Redesigning an antibody Fv against the NIPSNAP family protein of Gordonia jinghuaiqii

The target is a NIPSNAP family protein from the bacterium Gordonia jinghuaiqii, and the chain shown may be one domain of it. The binder is an antibody Fv, with heavy chain HC and light chain LC. Residues are numbered sequentially along each chain, not by an antibody scheme.

Target sequence: MIFEIRDYVAVPGKLPALISLFNEVSKPLMGKHELELVTAGMTCIGEDAFNGISYTIRFADLGDLDAKWSAFLSDPVWVTELAARTADGPIVGKMTRRVFDETPFGTIA

Starting design: VH: QVQLQQSGPELVRPGVSVKISCKGSGYTFTSKNMHWVKQSHAESLEWIGVINPYYGQTNYNQKFKDKATMTVDISSSTAYLELARLTSEDSAIYYCARSLTKGKVFDYWGQGTLVTVSS VL: DIVMTQTPKFLLVSAGDKVTITCKASQSIYDFATWYQQKPGQSPKLLIYYADKRYAGVPDRFTGSGYGTDFTFTISTVQAEDLAVYFCQQSRGDTPTFGGGTKVEIK

This is the structural model for those sequences.
Amino acid sequence: MIFEIRDYVAVPGKLPALISLFNEVSKPLMGKHELELVTAGMTCIGEDAFNGISYTIRFADLGDLDAKWSAFLSDPVWVTELAARTADGPIVGKMTRRVFDETPFGTIA
Amino acid sequence: QVQLQQSGPELVRPGVSVKISCKGSGYTFTSKNMHWVKQSHAESLEWIGVINPYYGQTNYNQKFKDKATMTVDISSSTAYLELARLTSEDSAIYYCARSLTKGKVFDYWGQGTLVTVSS
Amino acid sequence: DIVMTQTPKFLLVSAGDKVTITCKASQSIYDFATWYQQKPGQSPKLLIYYADKRYAGVPDRFTGSGYGTDFTFTISTVQAEDLAVYFCQQSRGDTPTFGGGTKVEIK
């Protein structure tokens, strides 16, 4: 099993739009395309506090990650809603991603 | 062959609680979320909530948050719905349902458990 | 919560007739509409999901369509065994909600 953490920093003033995009479009599509959302949160302490979100998705392996993101990104709902919501400019200022392998640690109970 | 087998009918007095079971078979129980749905009459279906049997995480319809408690026993592949402080408005058929995807599309349903709250 | 308004409430039809049932969502649910069949004394069965996708084993006389707020479910040539209550459901929101149901009876 692997985990992908995605960290997003909103364009100044656009955090509500980023949260709306995630809640209204990304979450339902993650369900549809089997992207297993493990956690989601807004940055409360640290760099970019109250201007960023982070979420974690679990995958079987990198092939699974690629297949599921490809299906998500090609969904007409995603293409259409992203275009509409970014018509007046970008929402995301910065995005970073990291992929973790849980195997060296076993089950953390 | 996927099967969801629910516990039998319950006839109870107002003010008590009831615990309904749903045993899943024919699939990996922890791989799919389990949902509960109330049917008060032929035309009234209401989603109660969902439990992730792998993580134990729950999410409830706000309407049922103080009424319903969902749990699982992984070792027996069984989900439970407990209904507290029953009134006549809780008389209904209660279904467990498995989601087809990580979305909320229900491909297999239990046979239903009739709960009757008599005065 | 997203409200699903389902019409009609009741249909009395003859075998071979076309049945059309509609659901209107109170806000866009994109293509996140699902249709279930509940025969007398049975639990619901999945027929259509994501507006137009037929579940495995469902006869091709059952179809769905729509996007946004307006959704249609059709039985092209109704058969005696199609006597049931039909429900729409939205799955876009965190709380899935159901339409009020349509009872289909065969003369």

Nothing here was tested at the bench: the structures and the effects on binding are all computational predictions.

In the starting model, LC covers a target helix rich in lysine. LC Asp31 and LC Asp94 form salt bridges with target Lys32 and Lys27, LC Phe32 covers Pro28, Leu29 and Lys32, and LC Tyr30 reaches Glu24, Val77 and Glu81. HC lies over the segment that follows, where the third heavy-chain loop pairs with Gly31 and approaches Glu34 and Glu36, while HC Tyr54 and HC Tyr55 sit against Arg58. Each variant below is built on the incumbent, the best design so far, which is replaced only by a variant predicted to bind better.

1. The first variant has isoleucine in place of LC Tyr50, a second-loop residue whose ring lies against target Lys32. It is predicted to associate far less readily than the incumbent, which stays. The model places Ile50 too uncertainly for its contacts to be read. A likely reason is the loss of the aromatic ring, a good partner for a lysine side chain.

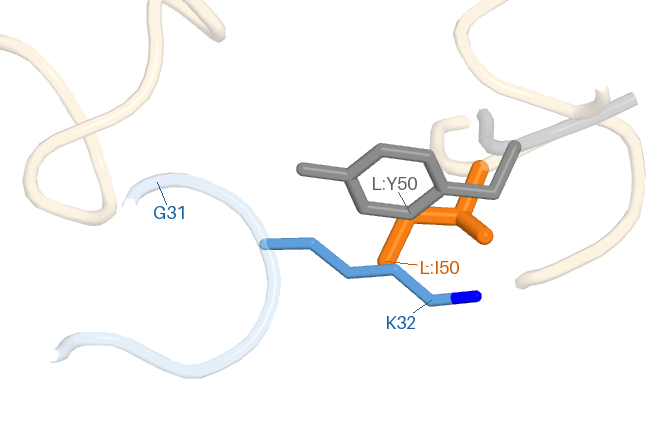
The LC Tyr50 to isoleucine change beside target Gly31 and Lys32, with the old side chain gray, the new one orange and the target's residues blue. In every panel, a dashed line is a polar contact in that particular model; the text follows the consensus of the predictions, so the two can differ.

2. This variant puts phenylalanine in place of LC Asp31, the first-loop residue that forms a salt bridge with target Lys32. The change is predicted to be strongly destabilizing for binding, and the incumbent stays. Phe31 has no reliable position in the model. Phenylalanine carries no charge to pair with the lysine, which probably accounts for much of the loss.

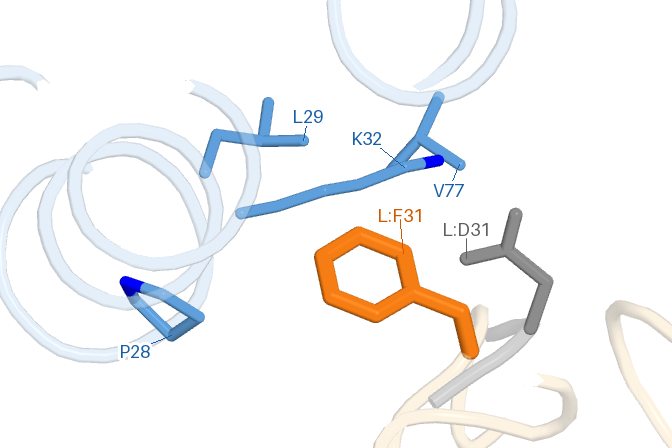
The LC Asp31 to phenylalanine change, with target Pro28, Leu29, Lys32 and Val77.

3. Three LC changes come together: lysine in place of Tyr30, leucine in place of Arg92 and histidine in place of Asp94. Tyr30 hydrogen-bonds to the backbone of target Glu24 and packs against Val77 and Glu81, Arg92 rests on Pro28, and Asp94 forms a salt bridge with Lys27. With all three applied, binding is presumably much reduced, so none is kept. The new side chains cannot be placed with confidence. Losing the negative charge opposite Lys27 may contribute, but the three effects cannot be separated.

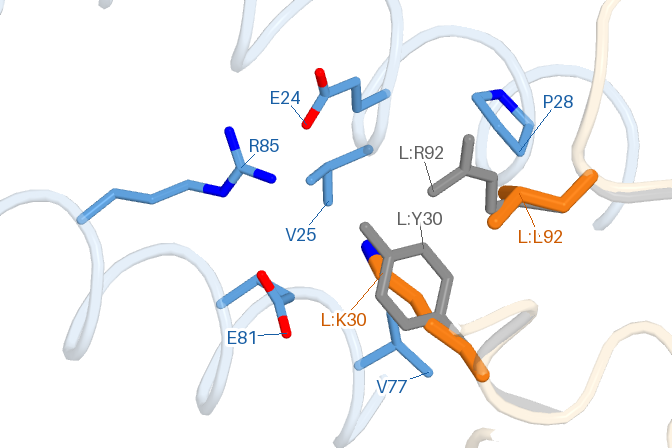
The LC Tyr30 to lysine and Arg92 to leucine changes, laid onto the earlier design's pose near target Glu24, Val25, Pro28, Val77, Glu81 and Arg85.

4. Here leucine stands in place of LC Tyr30, phenylalanine in place of LC Asp31 and tyrosine in place of LC Phe32. The old residues hold Glu24, Val77 and Glu81, the salt bridge to Lys32, and the surface of Pro28, Leu29 and Lys32, respectively. The variant is likely a much looser binder than the incumbent, which remains in place. The rebuilt loop has no dependable pose. Phe31 alone already gave a large predicted loss, so this result says little about Leu30 or Tyr32.

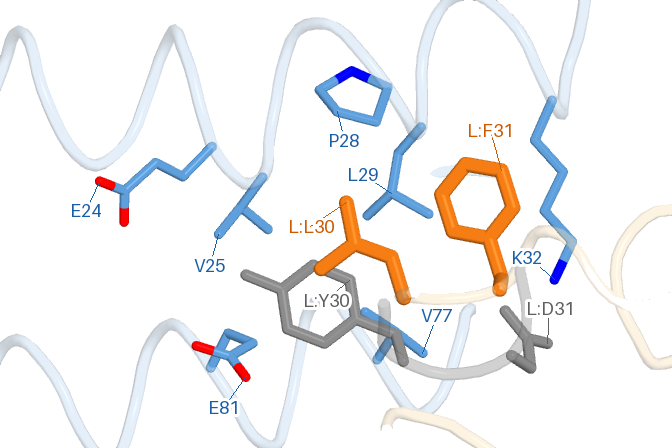
The LC Tyr30 to leucine and Asp31 to phenylalanine changes, with target Glu24, Val25, Pro28, Leu29, Lys32, Val77 and Glu81.

5. The next variant has leucine in place of LC Tyr50, the residue whose ring covers target Lys32. As long as leucine is there, the binder is expected to underperform the incumbent by a wide margin, and the change is dropped. No contacts of Leu50 can be trusted. Like isoleucine, leucine is greasy but not aromatic, which fits the idea that the ring matters.

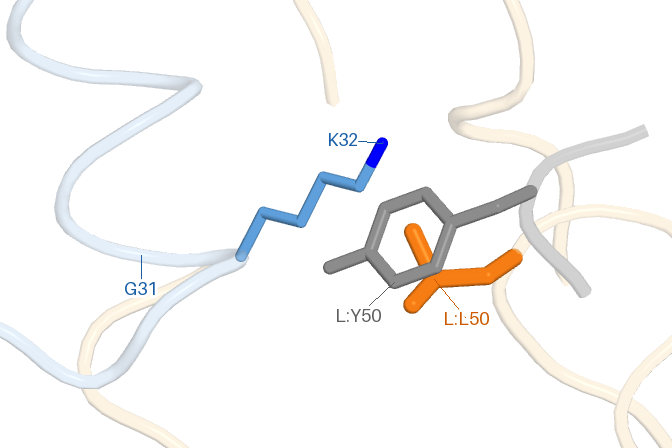
The LC Tyr50 to leucine change, with target Gly31 and Lys32.

6. This variant places arginine in place of HC Gly103, a third-loop residue whose backbone pairs with the backbone of target Gly31. Introduced into the incumbent, it produces a predicted loss in binding, plain but not among the largest, and is not kept. Arg103 lies against Pro28, Gly31 and Lys32. New salt bridges appear from HC Lys102 to Glu34 and from LC Arg92 to Glu24, but the backbone pairing of both Gly103 and Lys102 with Gly31 is gone, as is the hydrogen bond from HC Thr101. The bulk of arginine probably pushes the loop out of its close fit.

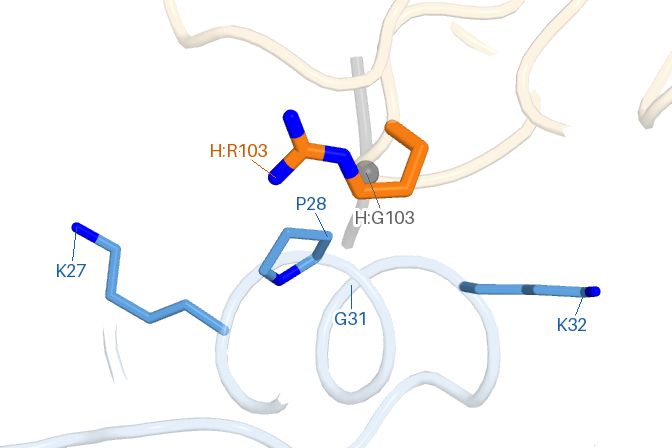
The HC Gly103 to arginine change, with target Lys27, Pro28, Gly31 and Lys32.

7. Glutamine in place of HC Lys102 is combined with arginine in place of LC Phe32 and phenylalanine in place of LC Tyr50. Lys102 pairs with Gly31 through its backbone and lies near Glu34 and Glu36, Phe32 covers Pro28, Leu29 and Lys32, and Tyr50 covers Lys32. The variant is predicted to associate far less readily than the incumbent, which stands. None of the new contacts is dependable. Arginine near Lys32 would set like charges together, one possible cause among three changes.

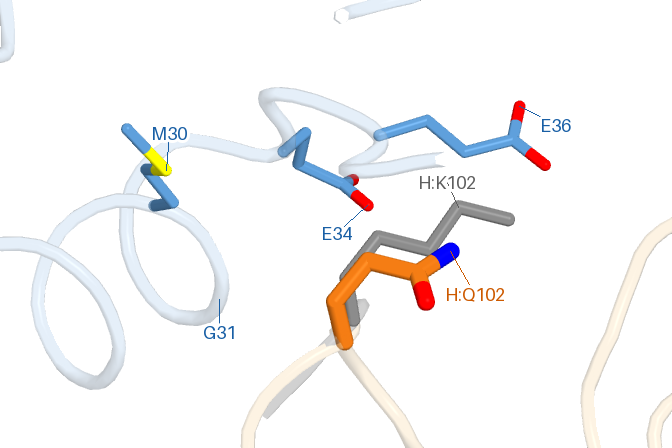
The HC Lys102 to glutamine change, laid onto the earlier design's pose near target Met30, Gly31, Glu34 and Glu36.

8. Three LC changes are made at once: asparagine in place of Asp31, isoleucine in place of Phe32 and leucine in place of Tyr50. All three old residues touch target Lys32, Asp31 through its charge and the other two through their rings. Together the changes are predicted to be strongly destabilizing for binding, and the incumbent stays. The model does not settle on a pose for them. Leu50 alone gave a large predicted loss, so the shares of Asn31 and Ile32 remain unknown.

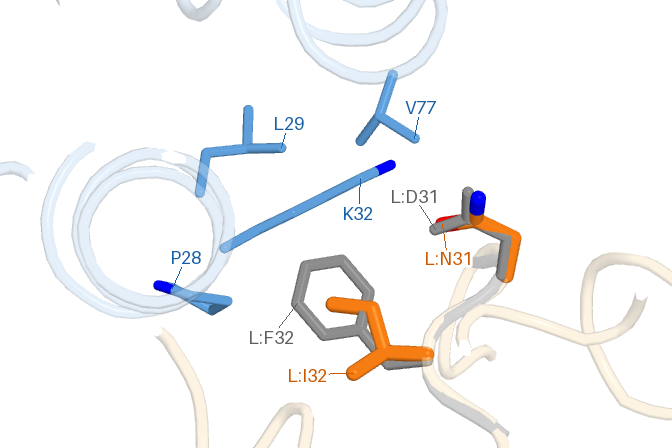
The LC Asp31 to asparagine and Phe32 to isoleucine changes, laid onto the earlier design's pose near target Pro28, Leu29, Lys32 and Val77.

9. This variant has lysine in place of LC Arg92, a third-loop residue that lies on target Pro28. With the change applied, binding is presumably enhanced, and Lys92 is carried forward in the new incumbent. Lys92 keeps its contact with Pro28 and adds a salt bridge with Glu24, while HC Asn52 gains a hydrogen bond to Glu36. The new pairing of opposite charges is the likeliest source of the gain.

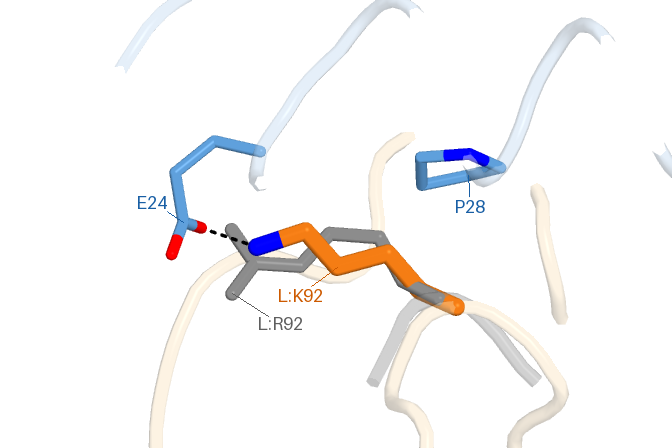
The LC Arg92 to lysine change, with target Glu24 and Pro28.

10. Phenylalanine now replaces LC Tyr50 on its own, at the site that covers target Lys32. The variant is likely a looser binder than the incumbent, by a plain margin, and Tyr50 is retained. Phe50 still lies against Lys32, and the only listed loss is the packing of HC Lys102 on Glu34. The ring alone is apparently not enough, and the missing hydroxyl may matter, though the contacts do not show how.

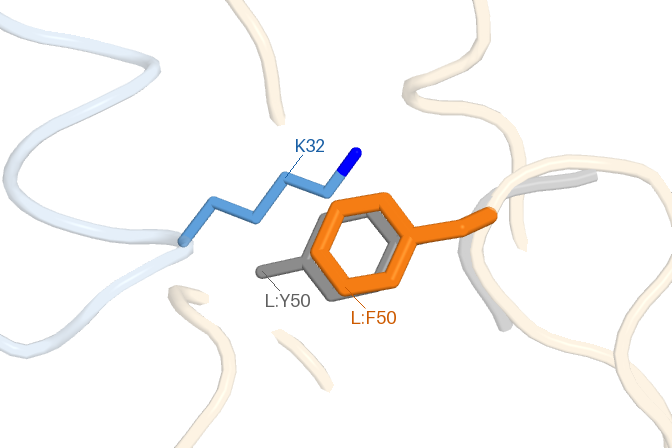
The LC Tyr50 to phenylalanine change, with target Lys32.

11. Tyrosine is tried in place of HC Thr101, whose side chain hydrogen-bonds to the backbone of target Gly31 and packs on Glu34. As long as tyrosine is there, the binder is expected to underperform the incumbent, so Thr101 stays. Tyr101 keeps only the contact with Glu34. The pairing of HC Lys102 with Gly31 and the hydrogen bond from HC Asn52 to Glu36 are lost as well. The larger side chain probably disturbs the loop.

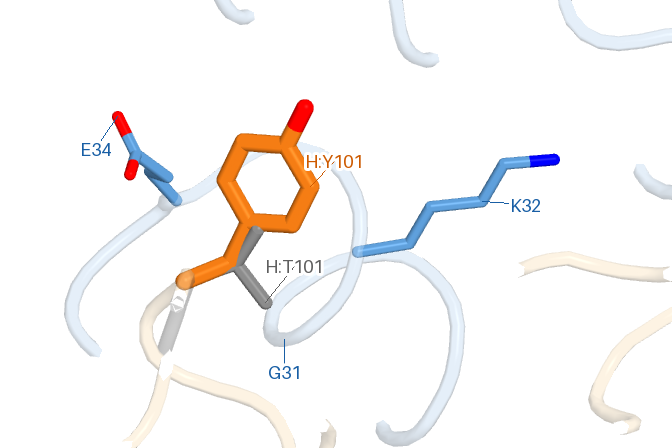
The HC Thr101 to tyrosine change, with target Gly31, Lys32 and Glu34.

12. Histidine in place of HC Lys102 is joined by two LC changes, arginine in place of Lys92 and lysine in place of Asp94. Lys102 pairs with Gly31 and packs near Glu34 and Glu36, Lys92 forms a salt bridge with Glu24, and Asp94 does so with Lys27. Introduced into the incumbent, the trio produces a large predicted loss in binding, and none is kept. The new residues are not placed reliably. Lysine at position 94 would face Lys27 with a like charge, which may contribute, but no single change can be blamed.

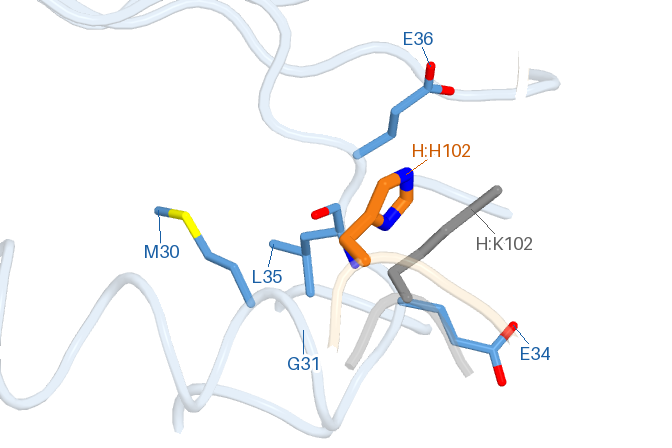
The HC Lys102 to histidine change, with target Met30, Gly31, Glu34, Leu35 and Glu36.

13. Alanine in place of HC Thr101 comes with leucine in place of LC Tyr50 and proline in place of LC Asp94. The old residues supply a hydrogen bond to the backbone of Gly31, the cover over Lys32 and the salt bridge with Lys27. The variant is predicted to associate far less readily than the incumbent, which is kept. Its contacts cannot be read. Alanine and proline cannot replace the lost polar contacts, but Leu50 had already done badly alone, so the blame stays shared.

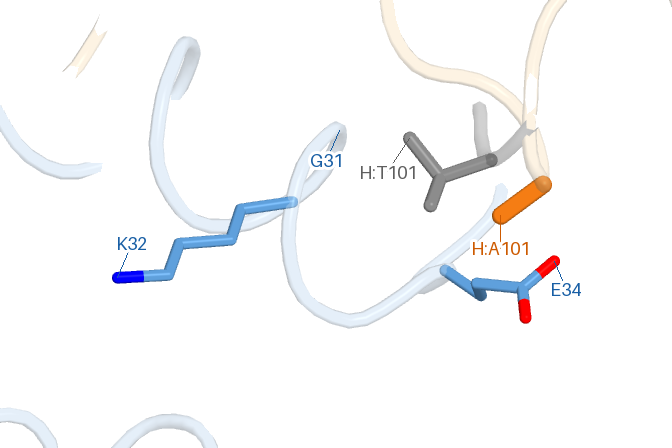
The HC Thr101 to alanine change, laid onto the earlier design's pose near target Gly31, Lys32 and Glu34.

14. This variant has arginine in place of HC Gln57, a second-loop residue whose side chain hydrogen-bonds to the backbone of target Val38. The change is predicted to be stabilizing for binding, and Arg57 joins Lys92 in the new incumbent. It hydrogen-bonds to the backbone of both Leu37 and Val38. There are costs: HC Tyr55 no longer packs on Arg58, and LC Asp31 comes near the like charge of Asp75. The longer, strongly polar side chain probably explains the gain.

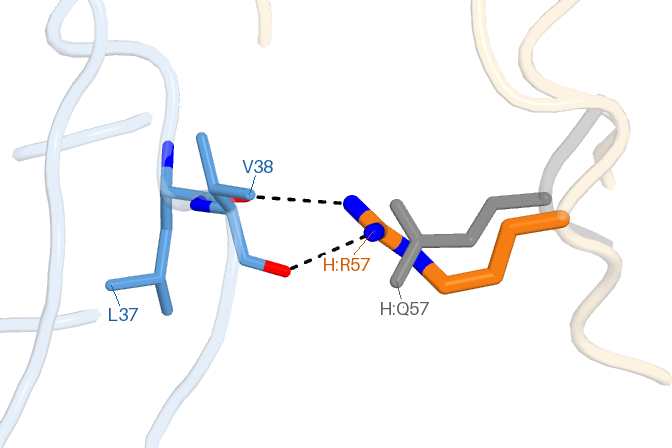
The HC Gln57 to arginine change, with target Leu37 and Val38.

15. Three HC changes arrive together: arginine in place of Tyr54, leucine in place of Tyr55 and asparagine in place of Thr101. Tyr54 packs on Arg58, Tyr55 hydrogen-bonds to Arg58 and packs on Val38, and Thr101 hydrogen-bonds to the backbone of Gly31 and packs on Glu34. With all three applied, binding is presumably enhanced, and all are carried forward. Arg54 forms a salt bridge with Glu36, though it also sits near the like charge of Arg58. Asn101 hydrogen-bonds to the backbone of Lys32 and still packs on Glu34, while Leu55 has no steady contact. The new salt bridge may well help, but the gain belongs to the set.

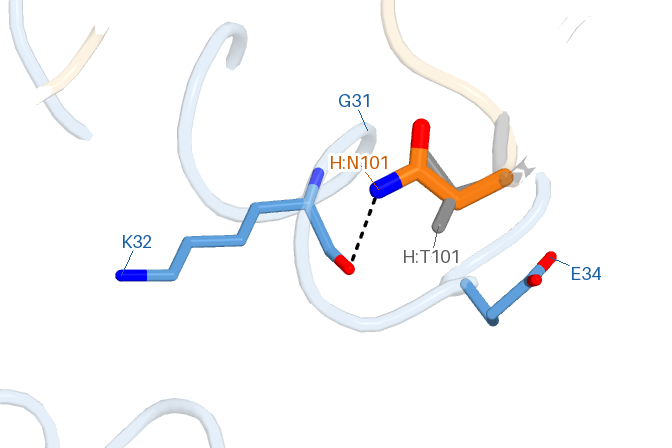
The HC Thr101 to asparagine change, with target Gly31, Lys32 and Glu34.

That last variant is the best design overall. It carries LC Lys92 and HC Arg54, Leu55, Arg57 and Asn101, and it is predicted to bind far better than the starting design, with a confidently modelled interface.

Final design: VH: QVQLQQSGPELVRPGVSVKISCKGSGYTFTSKNMHWVKQSHAESLEWIGVINPRLGRTNYNQKFKDKATMTVDISSSTAYLELARLTSEDSAIYYCARSLNKGKVFDYWGQGTLVTVSS VL: DIVMTQTPKFLLVSAGDKVTITCKASQSIYDFATWYQQKPGQSPKLLIYYADKRYAGVPDRFTGSGYGTDFTFTISTVQAEDLAVYFCQQSKGDTPTFGGGTKVEIK

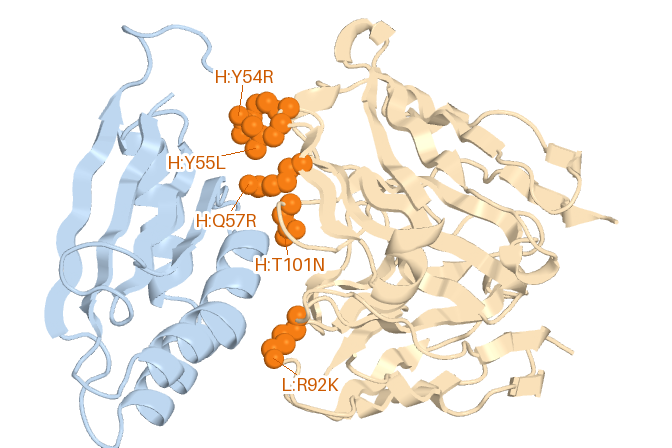
The whole final complex, with the target pale blue, the binder pale orange and the side chains that differ from the start shown as orange spheres.

What this target wants, as far as the predictions go, is charge matched to charge around a closely fitted loop. Against the lysines of the helix they favor acids on LC: Asp31 facing Lys32, where phenylalanine alone is heavily penalized, and Asp94 facing Lys27, where every replacement failed but only in company. LC position 50 favors tyrosine over Lys32; phenylalanine costs something, and leucine or isoleucine much more. LC Tyr30 and Phe32 are best left alone, though their replacements were never tested singly. At LC position 92, lysine is favored for reaching Glu24 while resting on Pro28.

On HC, the predictions favor keeping Gly103 free of a side chain, so that the loop can pair with Gly31. Position 101 seems to want a small polar residue, threonine or asparagine, and not tyrosine; alanine failed only alongside other changes. Lys102 is worth keeping, although glutamine and histidine were likewise tried only in combinations. Arginine is favored at position 57, where it reaches the backbone of Leu37 and Val38. At position 54 it can pair with Glu36, but its own share of the gain is unproven, as is any benefit from leucine at position 55. The things to avoid are bulk in the third heavy-chain loop, the loss of an acid that faces a lysine, and a greasy, non-aromatic side chain over Lys32.